Side-chain swaps in a nanobody designed against naphthalene 1,2-dioxygenase

The starting design is a 123-residue nanobody modelled against a protein chain from the bacterial naphthalene 1,2-dioxygenase system. Every structure and binding effect described here comes from computation, and none has been measured.

Target sequence: MSGDWIDVAAQTDLPDNDVVAVRAGNGEIALYAVDGTVYATDNVCTHGNARLCDGFLEGAEIECPLHQGRFDVRTGQALCAPLTDDLRTYPVKIADGRVFVQVG

Starting nanobody: QVQLVESGGALVQPGGSLRLSCAASGFTFSTYSMRWYRQAPGKEREWVAGIVVIYDTTSYEDSVKGRFTISRDDARNTVYLQMNSLKPEDTAVYYCAAKRLPLFPGEGPLEYWGQGTQVTVSS

Structure prediction before any mutation:
């Protein structure tokens, strides 16, 4: 994996303890701020046609707004429904006040 | 201009009920996630319940499921939180929040907050 790092947002634009969407290459990624650490997953819920950025973050758990499935944003693990596949996660780094996500 | 005004906070006994209201102005609910958060003394603010209008769904954090109900009245541009079976640990300032959907950084204000309403459940 070549690991292209894509500049996706200013760190100051991320709300504390919430989720936002960013565009990275051909995809849409959800960024989560959890106690000063930023995590990244695919933004489309694996259970249905919904965006995770529209959902609810509680601690490190994101709840999909459509079917209320929950995932651990640090690992992508589906927590509430054995029928829900895990989310893909992406490495994140912060440099010079910018948030980068490694895709590809 | 978006404004959110909470009301309905009070002192209640354990086991009691309250209904909180959040009157919104300056937008319609159709492109927003409407949320209730709470903050107890000495604790961080935590999400309690939410409604996502475009999905017509409601969600709750585990400790309030079955006791709290979020609802909306689109004609009055108001969101409610019906709180039943109240416990001392529900004591907090409750905040209404609106989060614009879809939410991308740099496309304007990410969310709006009310000033809060105090709920106190006596032990």
């Amino acid at each position: 994996m070549s690991g292209d790092w894509i500049d996706v947002a200013a760190q100051t634009d991320l709300p504390d303890n919430d989720v936002v969407a960013v565009r990275a290459g051909n995809g849409e990624i959800a960024l989560y701020a959890v106690d000063g650490t930023v995590y990244a997953t695919d933004n489309v819920c694996t259970h249905g046609n919904a965006r995770l950025c529209d959902g609810f973050l509680e601690g490190a758990e994101i709840e999909c707004p459509l079917h209320q499935g929950r995932f651990d944003v640090r690992t992508g693990q589906a927590l509430c429904a054995p029928l829900t596949d895990d989310l893909r996660t992406y490495p994140v780094k912060i440099a010079d006040g910018r948030v980068f996500v490694q895709v590809g | 201009q978006v404004q959110l005004v909470e009301s309905g906070g009070a002192l209640v006994q354990p086991g009691g009920s309250l209904r909180l209201s959040c009157a919104a102005s300056g937008f319609t609910f159709s492109t927003y996630s409407m949320r209730w958060y709470r903050q107890a003394p000495g604790k961080e603010r935590e999400w309690v319940a939410g409604i996502v209008v475009i999905y017509d769904t409601t969600s709750y954090e585990d400790s309030v499921k079955g006791r709290f109900t979020i609802s909306r009245d689109d004609a009055r541009n108001t969101v409610y939180l019906q709180m039943n079976s109240l416990k001392p640990e529900d004591t907090a300032v409750y905040y209404c929040a609106a989060k614009r959907l879809p939410l991308f950084p740099g496309e304007g204000p990410l969310e709006y907050w009310g000033q809060g309403t105090q709920v106190t459940v006596s032990s």

Residues are numbered sequentially along each chain, with no antibody numbering scheme. The binder's Arg35 in CDR1, Trp47 in the framework, and Val52 and Ser59 in CDR2 gather around target Phe56, while binder Tyr55 lies against target Pro65 and Leu66. Binder Arg35 and Lys99 form salt bridges with target Asp18, and CDR3 runs along the target strand from Val19 to Arg23. Each step is compared with the template, meaning the best design so far.

Step 1. What is the expected effect on binding of swapping binder Val52 to Trp and Phe104 to Tyr?

Prediction: Binding is expected to diminish greatly, so the template stays. Val52 rests against target Phe56 and Pro65, and Phe104 covers the target strand around Val22. The variant cannot be placed reliably on the target. Tryptophan may be too bulky for the valine's space, but the two swaps are not separated here.

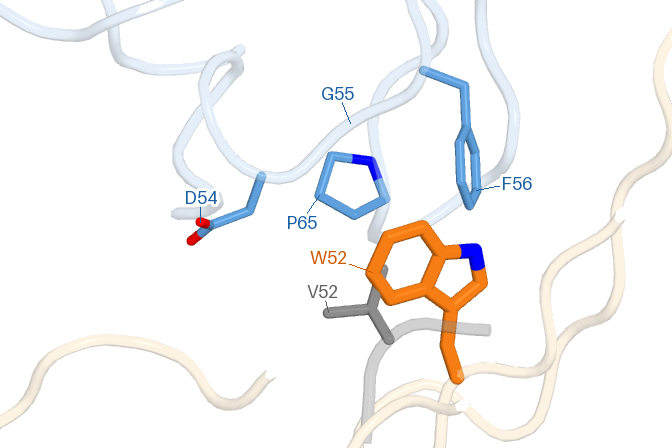
Binder Val52 to Trp beside target Phe56 and Pro65, with the old side chain gray, the new one orange and target residues blue. Only one of the repeated predictions is pictured each time, with dashes for its possible hydrogen bonds; the text goes by what most predictions agree on, which may be fewer bonds.

Step 2. Does the variant with binder Ser59 to Ala and Lys99 to Met show enhanced affinity over the template?

Prediction: No, predicted affinity is much diminished, and neither swap is kept. Ser59 hydrogen-bonds to target Glu63, while Lys99 pairs with target Asp18 and bonds to the backbone of target Val19. No dependable pose emerges, but alanine lacks the hydroxyl and methionine the charged amine that those bonds need, so either loss could matter.

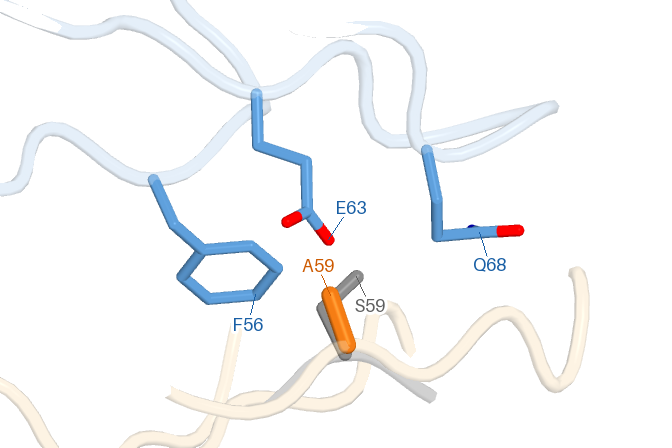
Binder Ser59 to Ala, overlaid on the template's pose, near target Phe56, Glu63 and Gln68.

Step 3. Does binding rise after swapping binder Val52 to Ala and Leu103 to Met?

Prediction: No, computed binding falls steeply, and the template is unchanged. Alanine would probably fall short of target Phe56 and Pro65, which valine reaches. Leu103 touches target Val20 and bonds to target Ala21 through its backbone, a bond methionine could also make. The variant's placement is uncertain, and neither swap can be singled out.

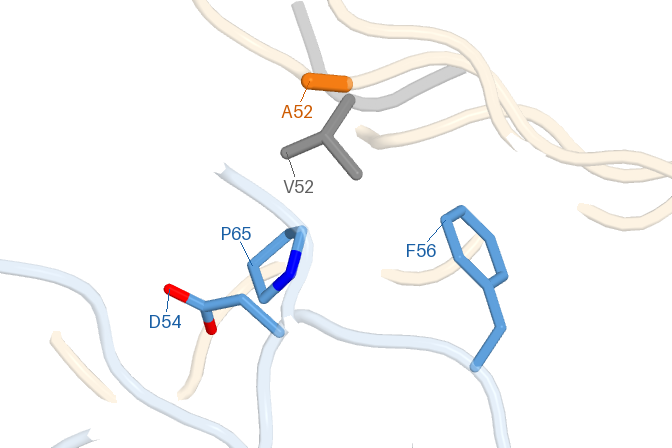
Binder Val52 to Ala, overlaid on the template's pose, near target Asp54, Phe56 and Pro65.

Step 4. Is the interaction likely to be reinforced by swapping binder Lys99 to His, Pro105 to Met and Glu107 to Leu?

Prediction: No, it is predicted to be severely undermined, and all three are dropped. Lys99 and Glu107 form salt bridges with target Asp18 and Arg23 respectively, and Pro105 sits on target Asp13, Val20 and Val22. There is no trustworthy model of the new contacts, but trading both charges for largely neutral side chains plausibly loosens CDR3.

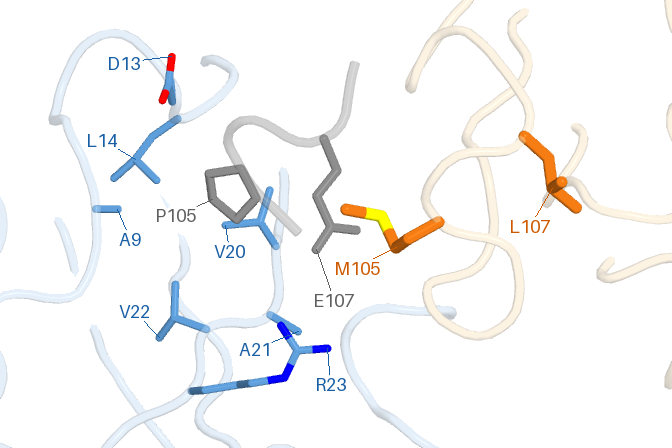
Binder Pro105 to Met and Glu107 to Leu, overlaid on the template's pose, near target Asp13, Val20, Val22 and Arg23.

Step 5. What should swapping binder Gly50 to Pro do to binding?

Prediction: It is expected to diminish binding sharply, so glycine stays. Gly50 only grazes target Phe56, and the proline variant finds no convincing pose. With so little contact to lose, the likely cause is structural: proline adds bulk, restricts the backbone and removes an amide hydrogen.

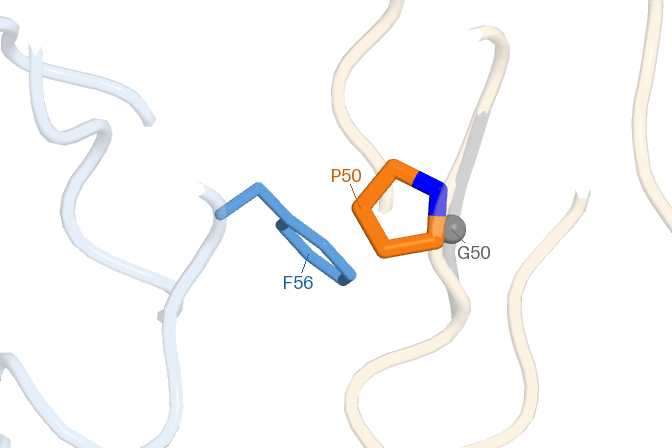
Binder Gly50 to Pro, overlaid on the template's pose, beside target Phe56.

Step 6. Is affinity enhanced when binder Tyr55 is swapped to Lys?

Prediction: No, modelled affinity is greatly diminished, and the swap is set aside. Tyr55 lies against target Ala50, Asp54, Pro65 and Leu66, with hydrogen bonds to target Asp54 and the Arg51 backbone. The variant has no reliable pose. A flexible, charged lysine probably suits this largely nonpolar patch poorly, despite the nearby aspartate.

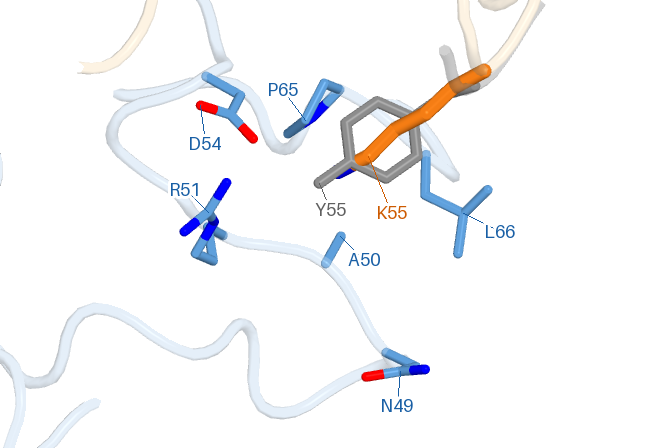
Binder Tyr55 to Lys, overlaid on the template's pose, near target Ala50, Asp54, Pro65 and Leu66.

Step 7. Does binding rise after swapping binder Pro105 to Val and Glu111 to Phe?

Prediction: Yes, predicted binding rises, and this variant becomes the template. Val105 keeps proline's contacts with target Asp13, Val20 and Val22 and adds a backbone hydrogen bond to target Ala21, consistent with valine having the amide hydrogen that proline lacks. Phe111 removes a negative charge near target Asp18 and rests on target Pro15. Either swap could supply the gain. Elsewhere, binder Tyr37 gains a hydrogen bond to target Asp18, while binder Tyr55 loses its hydrogen bonds.

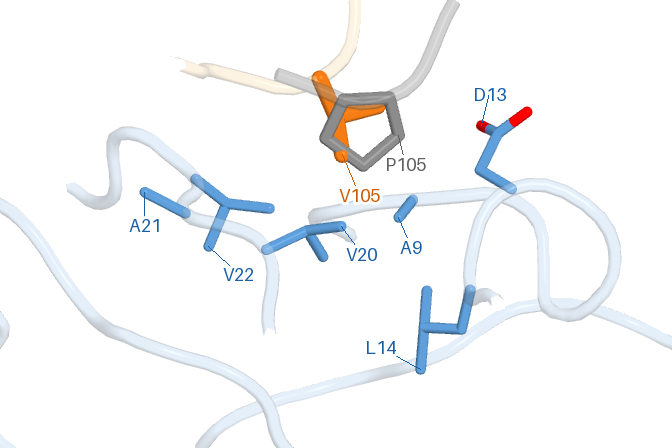
Binder Pro105 to Val beside target Asp13, Val20, Ala21 and Val22.

Step 8. Are the binder swaps Leu103 to His, Phe104 to Tyr and Leu110 to Val likely to reinforce the interaction?

Prediction: No, they are predicted to undermine it and are not kept. His103 retains the backbone bond to target Ala21. Tyr104 gains a hydrogen bond to target Glu28 but loses touch with target Val22 and Arg51, and Val110 meets target Pro15 instead of Val20. Lost packing may outweigh the new bond, though binder Tyr37 also lets go of target Asp18.

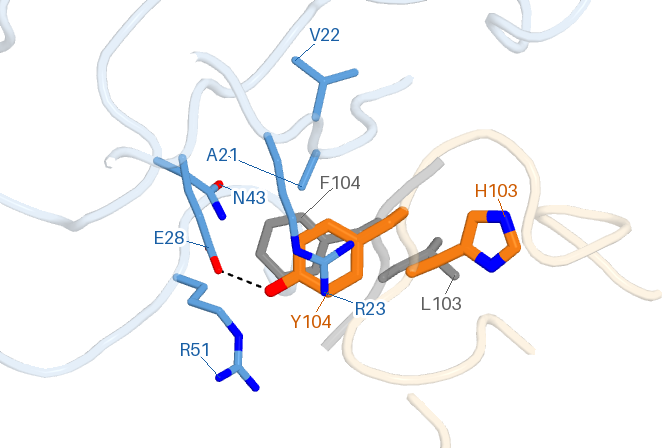
Binder Phe104 to Tyr and Leu103 to His beside target Ala21, Val22, Arg23, Glu28 and Arg51.

Step 9. What is the expected effect of swapping binder Tyr55 to Leu?

Prediction: Essentially no effect on binding is expected, and the template keeps tyrosine. Leucine still meets target Pro65 and Leu66, though it no longer reaches target Ala50. Set beside the lysine result on the starting design, this suggests that nonpolar packing matters more here than the ring or its hydroxyl.

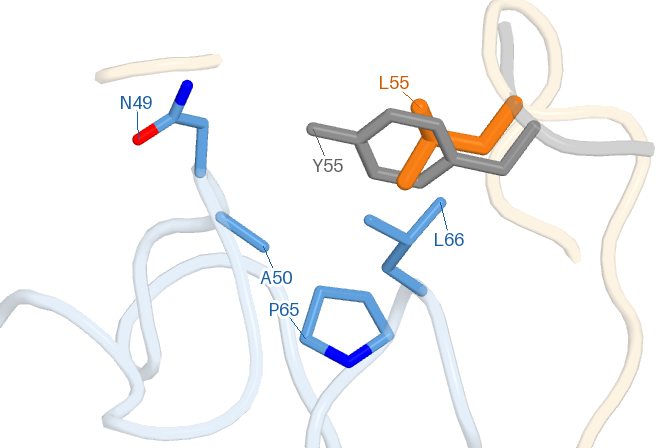
Binder Tyr55 to Leu beside target Ala50, Pro65 and Leu66.

Step 10. Does the binder Gly50 to Trp variant show enhanced affinity over the template?

Prediction: No, computed affinity is diminished, and glycine remains. Tryptophan makes fuller contact with target Phe56, but binder Arg35 loses its hold on that ring and on the target Gly55 backbone. The bond from binder Tyr37 to target Asp18 also goes. The large side chain seems to win its contact at its neighbours' expense.

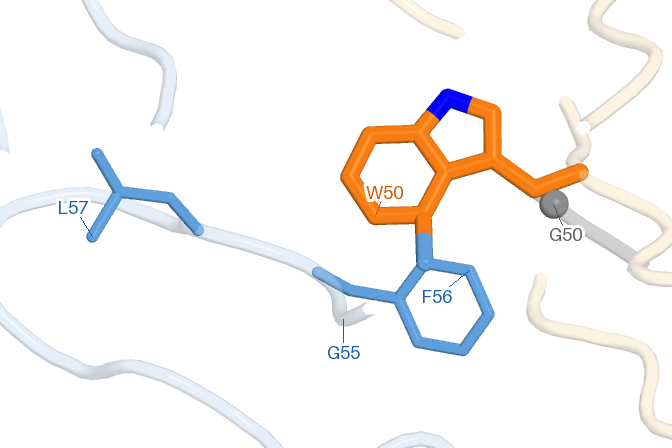
Binder Gly50 to Trp beside target Gly55, Phe56 and Leu57.

Step 11. Does binding rise when binder Lys99 is swapped to Trp?

Prediction: No, modelled binding falls, so lysine stays. In this template Lys99 donates hydrogen bonds to the backbone of target Val19 and Cys53, whereas tryptophan merely leans on target Asp18. A site lined with backbone carbonyls and an acid appears to prefer a charged amine to a broad ring.

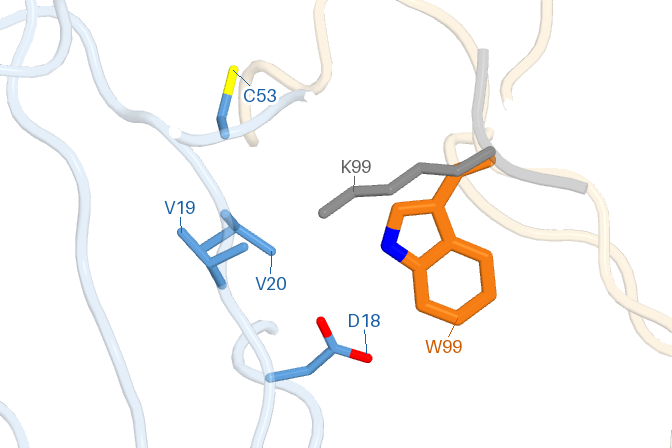
Binder Lys99 to Trp beside target Asp18, Val19 and Cys53.

Step 12. Is the interaction likely to be reinforced by swapping binder Thr58 to Ile, Pro102 to Ser and Phe104 to Ser?

Prediction: Yes, it is predicted to be reinforced, and all three enter the template. Ile58 keeps threonine's backbone bond to target Gln68, which binder Thr57 and Ser59 now also engage. Ser102 stays against target Arg51 and bonds to target Asp54 through both backbone and side chain, using donors that proline lacks. Ser104 hydrogen-bonds to target Glu28 but gives up target Val22 and Arg51. A net gain does not show that every swap helps.

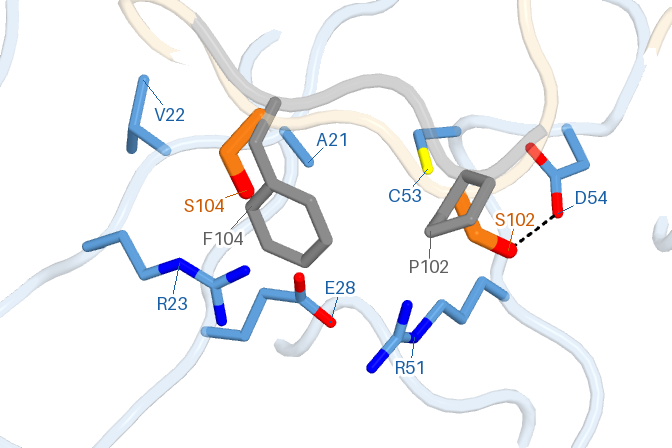
Binder Phe104 to Ser and Pro102 to Ser beside target Arg23, Glu28, Arg51 and Asp54.

Step 13. How should swapping binder Gly50 to Ala and Lys99 to His affect binding?

Prediction: Binding is expected to diminish greatly, and the template stands. The variant cannot be positioned with confidence. Histidine, shorter and mostly uncharged, is unlikely to reproduce lysine's links to target Asp18, Val19 and Cys53, and alanine may crowd the space by target Phe56. Their separate costs are unknown.

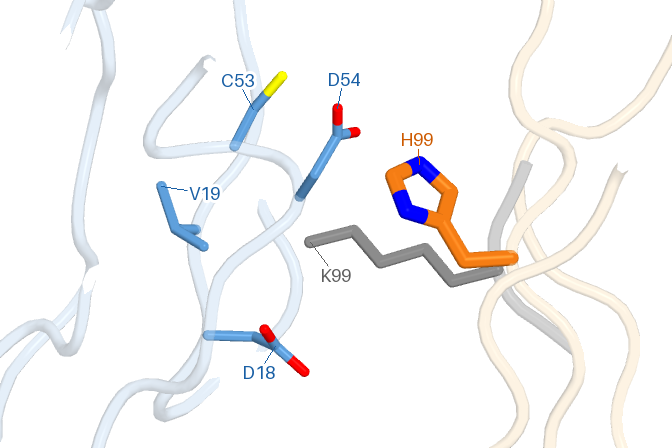
Binder Lys99 to His, overlaid on the template's pose, near target Asp18, Val19 and Cys53.

Step 14. Is affinity enhanced by swapping binder Arg35 to Met, Gly50 to Ile and Ser104 to Met?

Prediction: No, predicted affinity is far lower, and none is carried forward. Arg35 ties together target Asp18, Phe56 and the backbone of Asp54 and Gly55, whereas Met35 makes no consistent contact. Ile50 presses on target Phe56 and Met104 adds contact with target Val22, yet these do not compensate. Losing the arginine is a plausible cause, though it is not isolated.

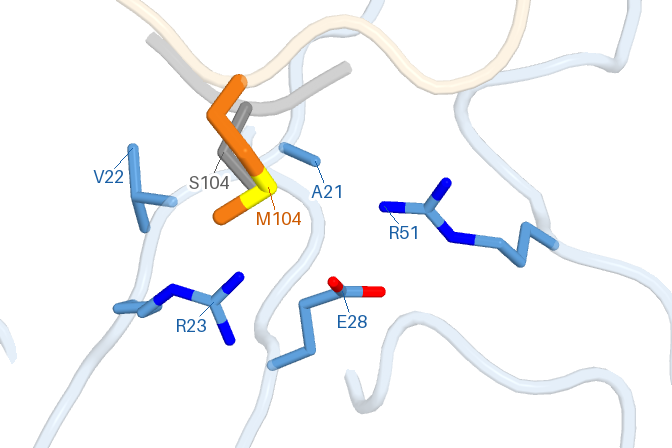
Binder Ser104 to Met beside target Ala21, Val22, Arg23 and Glu28.

Step 15. Does binding rise after swapping binder Ser102 to Asp?

Prediction: No, computed binding falls sharply, and serine is retained. Serine's hydrogen bonds to target Asp54 disappear and the nanobody shifts position. Asp102 forms a salt bridge with target Arg51 but lands near the like charge of target Glu28. An acid probably fits badly among these target acids, even with an arginine to pair with.

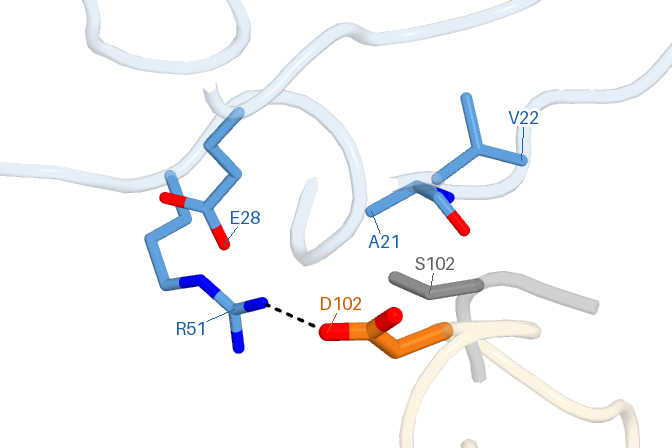
Binder Ser102 to Asp, with the old binder overlaid on the new pose, near target Ala21, Glu28 and Arg51.

Step 16. Are the binder swaps Leu101 to Met and Leu110 to Tyr likely to reinforce the interaction?

Prediction: No, they are predicted to undermine it badly, so both leucines stay. Met101 still touches target Asp54, and Tyr110 still touches target Val20. Farther off, binder Glu107 loses its salt bridge to target Arg23, and binder Arg35 its bond to the target Asp54 backbone. These changes do not clearly explain so large a drop.

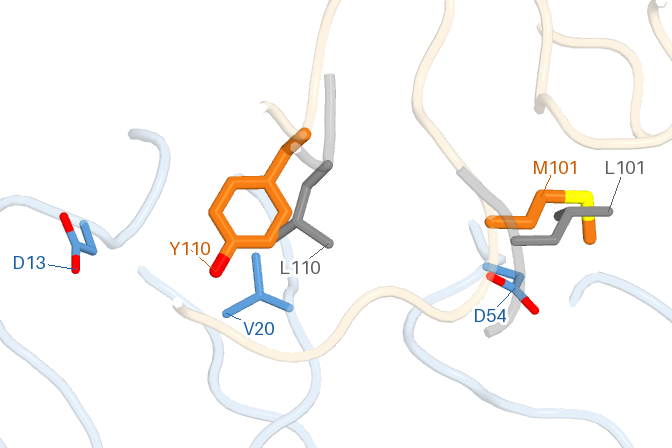
Binder Leu110 to Tyr and Leu101 to Met beside target Asp13, Val20 and Asp54.

Step 17. What is the expected effect of swapping binder Tyr55 to Asp and Ser59 to Phe?

Prediction: Much weaker binding is expected, and both are discarded. No credible pose is found. Aspartate would put a charge where tyrosine covers target Ala50, Pro65 and Leu66, while phenylalanine would replace serine's hydrogen bonds to target Glu63 and Gln68 with bulk. Either could be responsible.

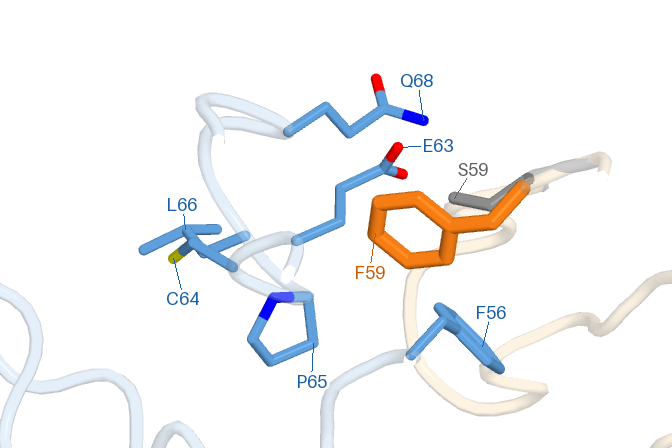
Binder Ser59 to Phe, overlaid on the template's pose, near target Phe56, Glu63 and Gln68.

Step 18. Does the binder Val52 to Ile variant show enhanced affinity over the template?

Prediction: No, modelled affinity is comparable, and valine stays. Both side chains rest on target Phe56, although binder Ser59 loses its bond to target Gln68 in the variant. The position seems to accept a slightly larger branched side chain without profiting from it.

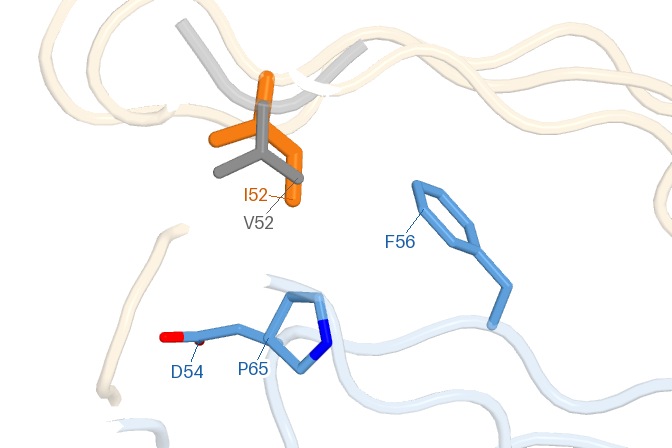
Binder Val52 to Ile beside target Asp54, Phe56 and Pro65.

Step 19. Does binding rise after swapping binder Ser104 to Phe?

Prediction: Yes, predicted binding rises, and the swap joins the template. The restored phenylalanine gives up serine's hydrogen bond to target Glu28 but spreads across target Ala21, Val22, Arg23, Glu28 and Arg51. Binder Ser102 also gains a hydrogen bond to target Arg51. Broad packing appears to be worth more than the polar bond, which suggests that step 12 gained through Ile58, Ser102 or both, in spite of Ser104.

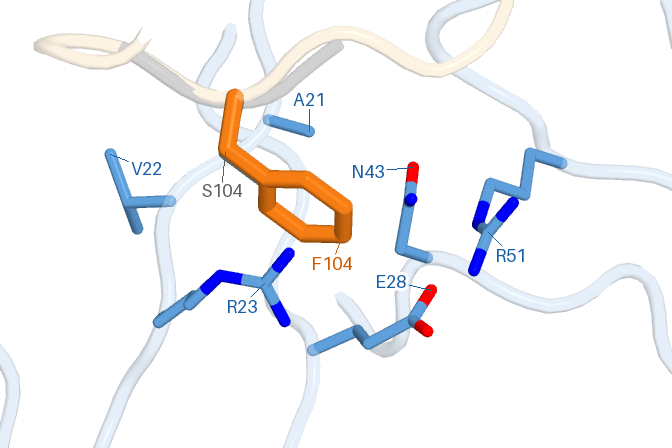
Binder Ser104 to Phe beside target Ala21, Val22, Arg23, Glu28 and Arg51.

The best design overall is the one from step 19. It differs from the start by Thr58 to Ile, Pro102 to Ser, Pro105 to Val and Glu111 to Phe. It is predicted to bind far better than the starting nanobody, with a confidently modelled interface.

Final nanobody: QVQLVESGGALVQPGGSLRLSCAASGFTFSTYSMRWYRQAPGKEREWVAGIVVIYDTISYEDSVKGRFTISRDDARNTVYLQMNSLKPEDTAVYYCAAKRLSLFVGEGPLFYWGQGTQVTVSS

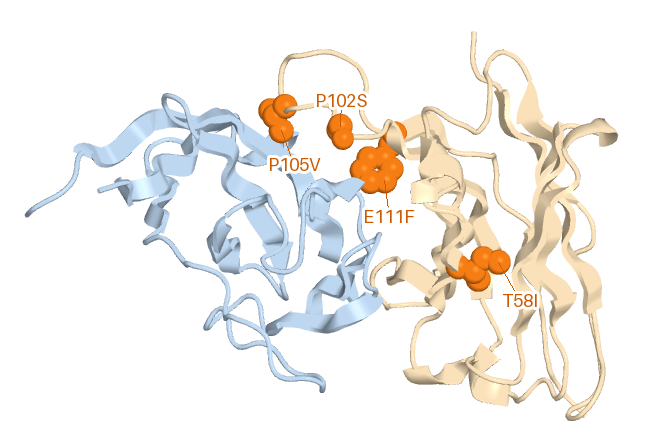
The final complex, with the target pale blue, the binder pale orange and the side chains that differ from the start as orange spheres.

Around target Asp18 and Phe56, the predictions favor positive side chains at binder positions 35 and 99, which can reach both the acid and nearby backbone. They also favor glycine at binder position 50, valine or isoleucine at 52, and tyrosine or leucine at 55 against target Pro65 and Leu66. A small hydrogen-bonding residue appears to suit binder position 59, although the evidence there, as for Arg35, comes only from combined swaps.

In the binder's CDR3, the predictions favor a neutral hydrogen-bond donor at 102 facing target Asp54, and phenylalanine at 104 covering the target strand. Valine at 105 and phenylalanine at 111 are favored as a pair, bringing a backbone bond to target Ala21 and removing an acid near target Asp18. They weigh against lysine at binder position 55, aspartate at 102, proline or bulk at 50, replacing Lys99, and exchanging Leu101 and Leu110 together for methionine and tyrosine.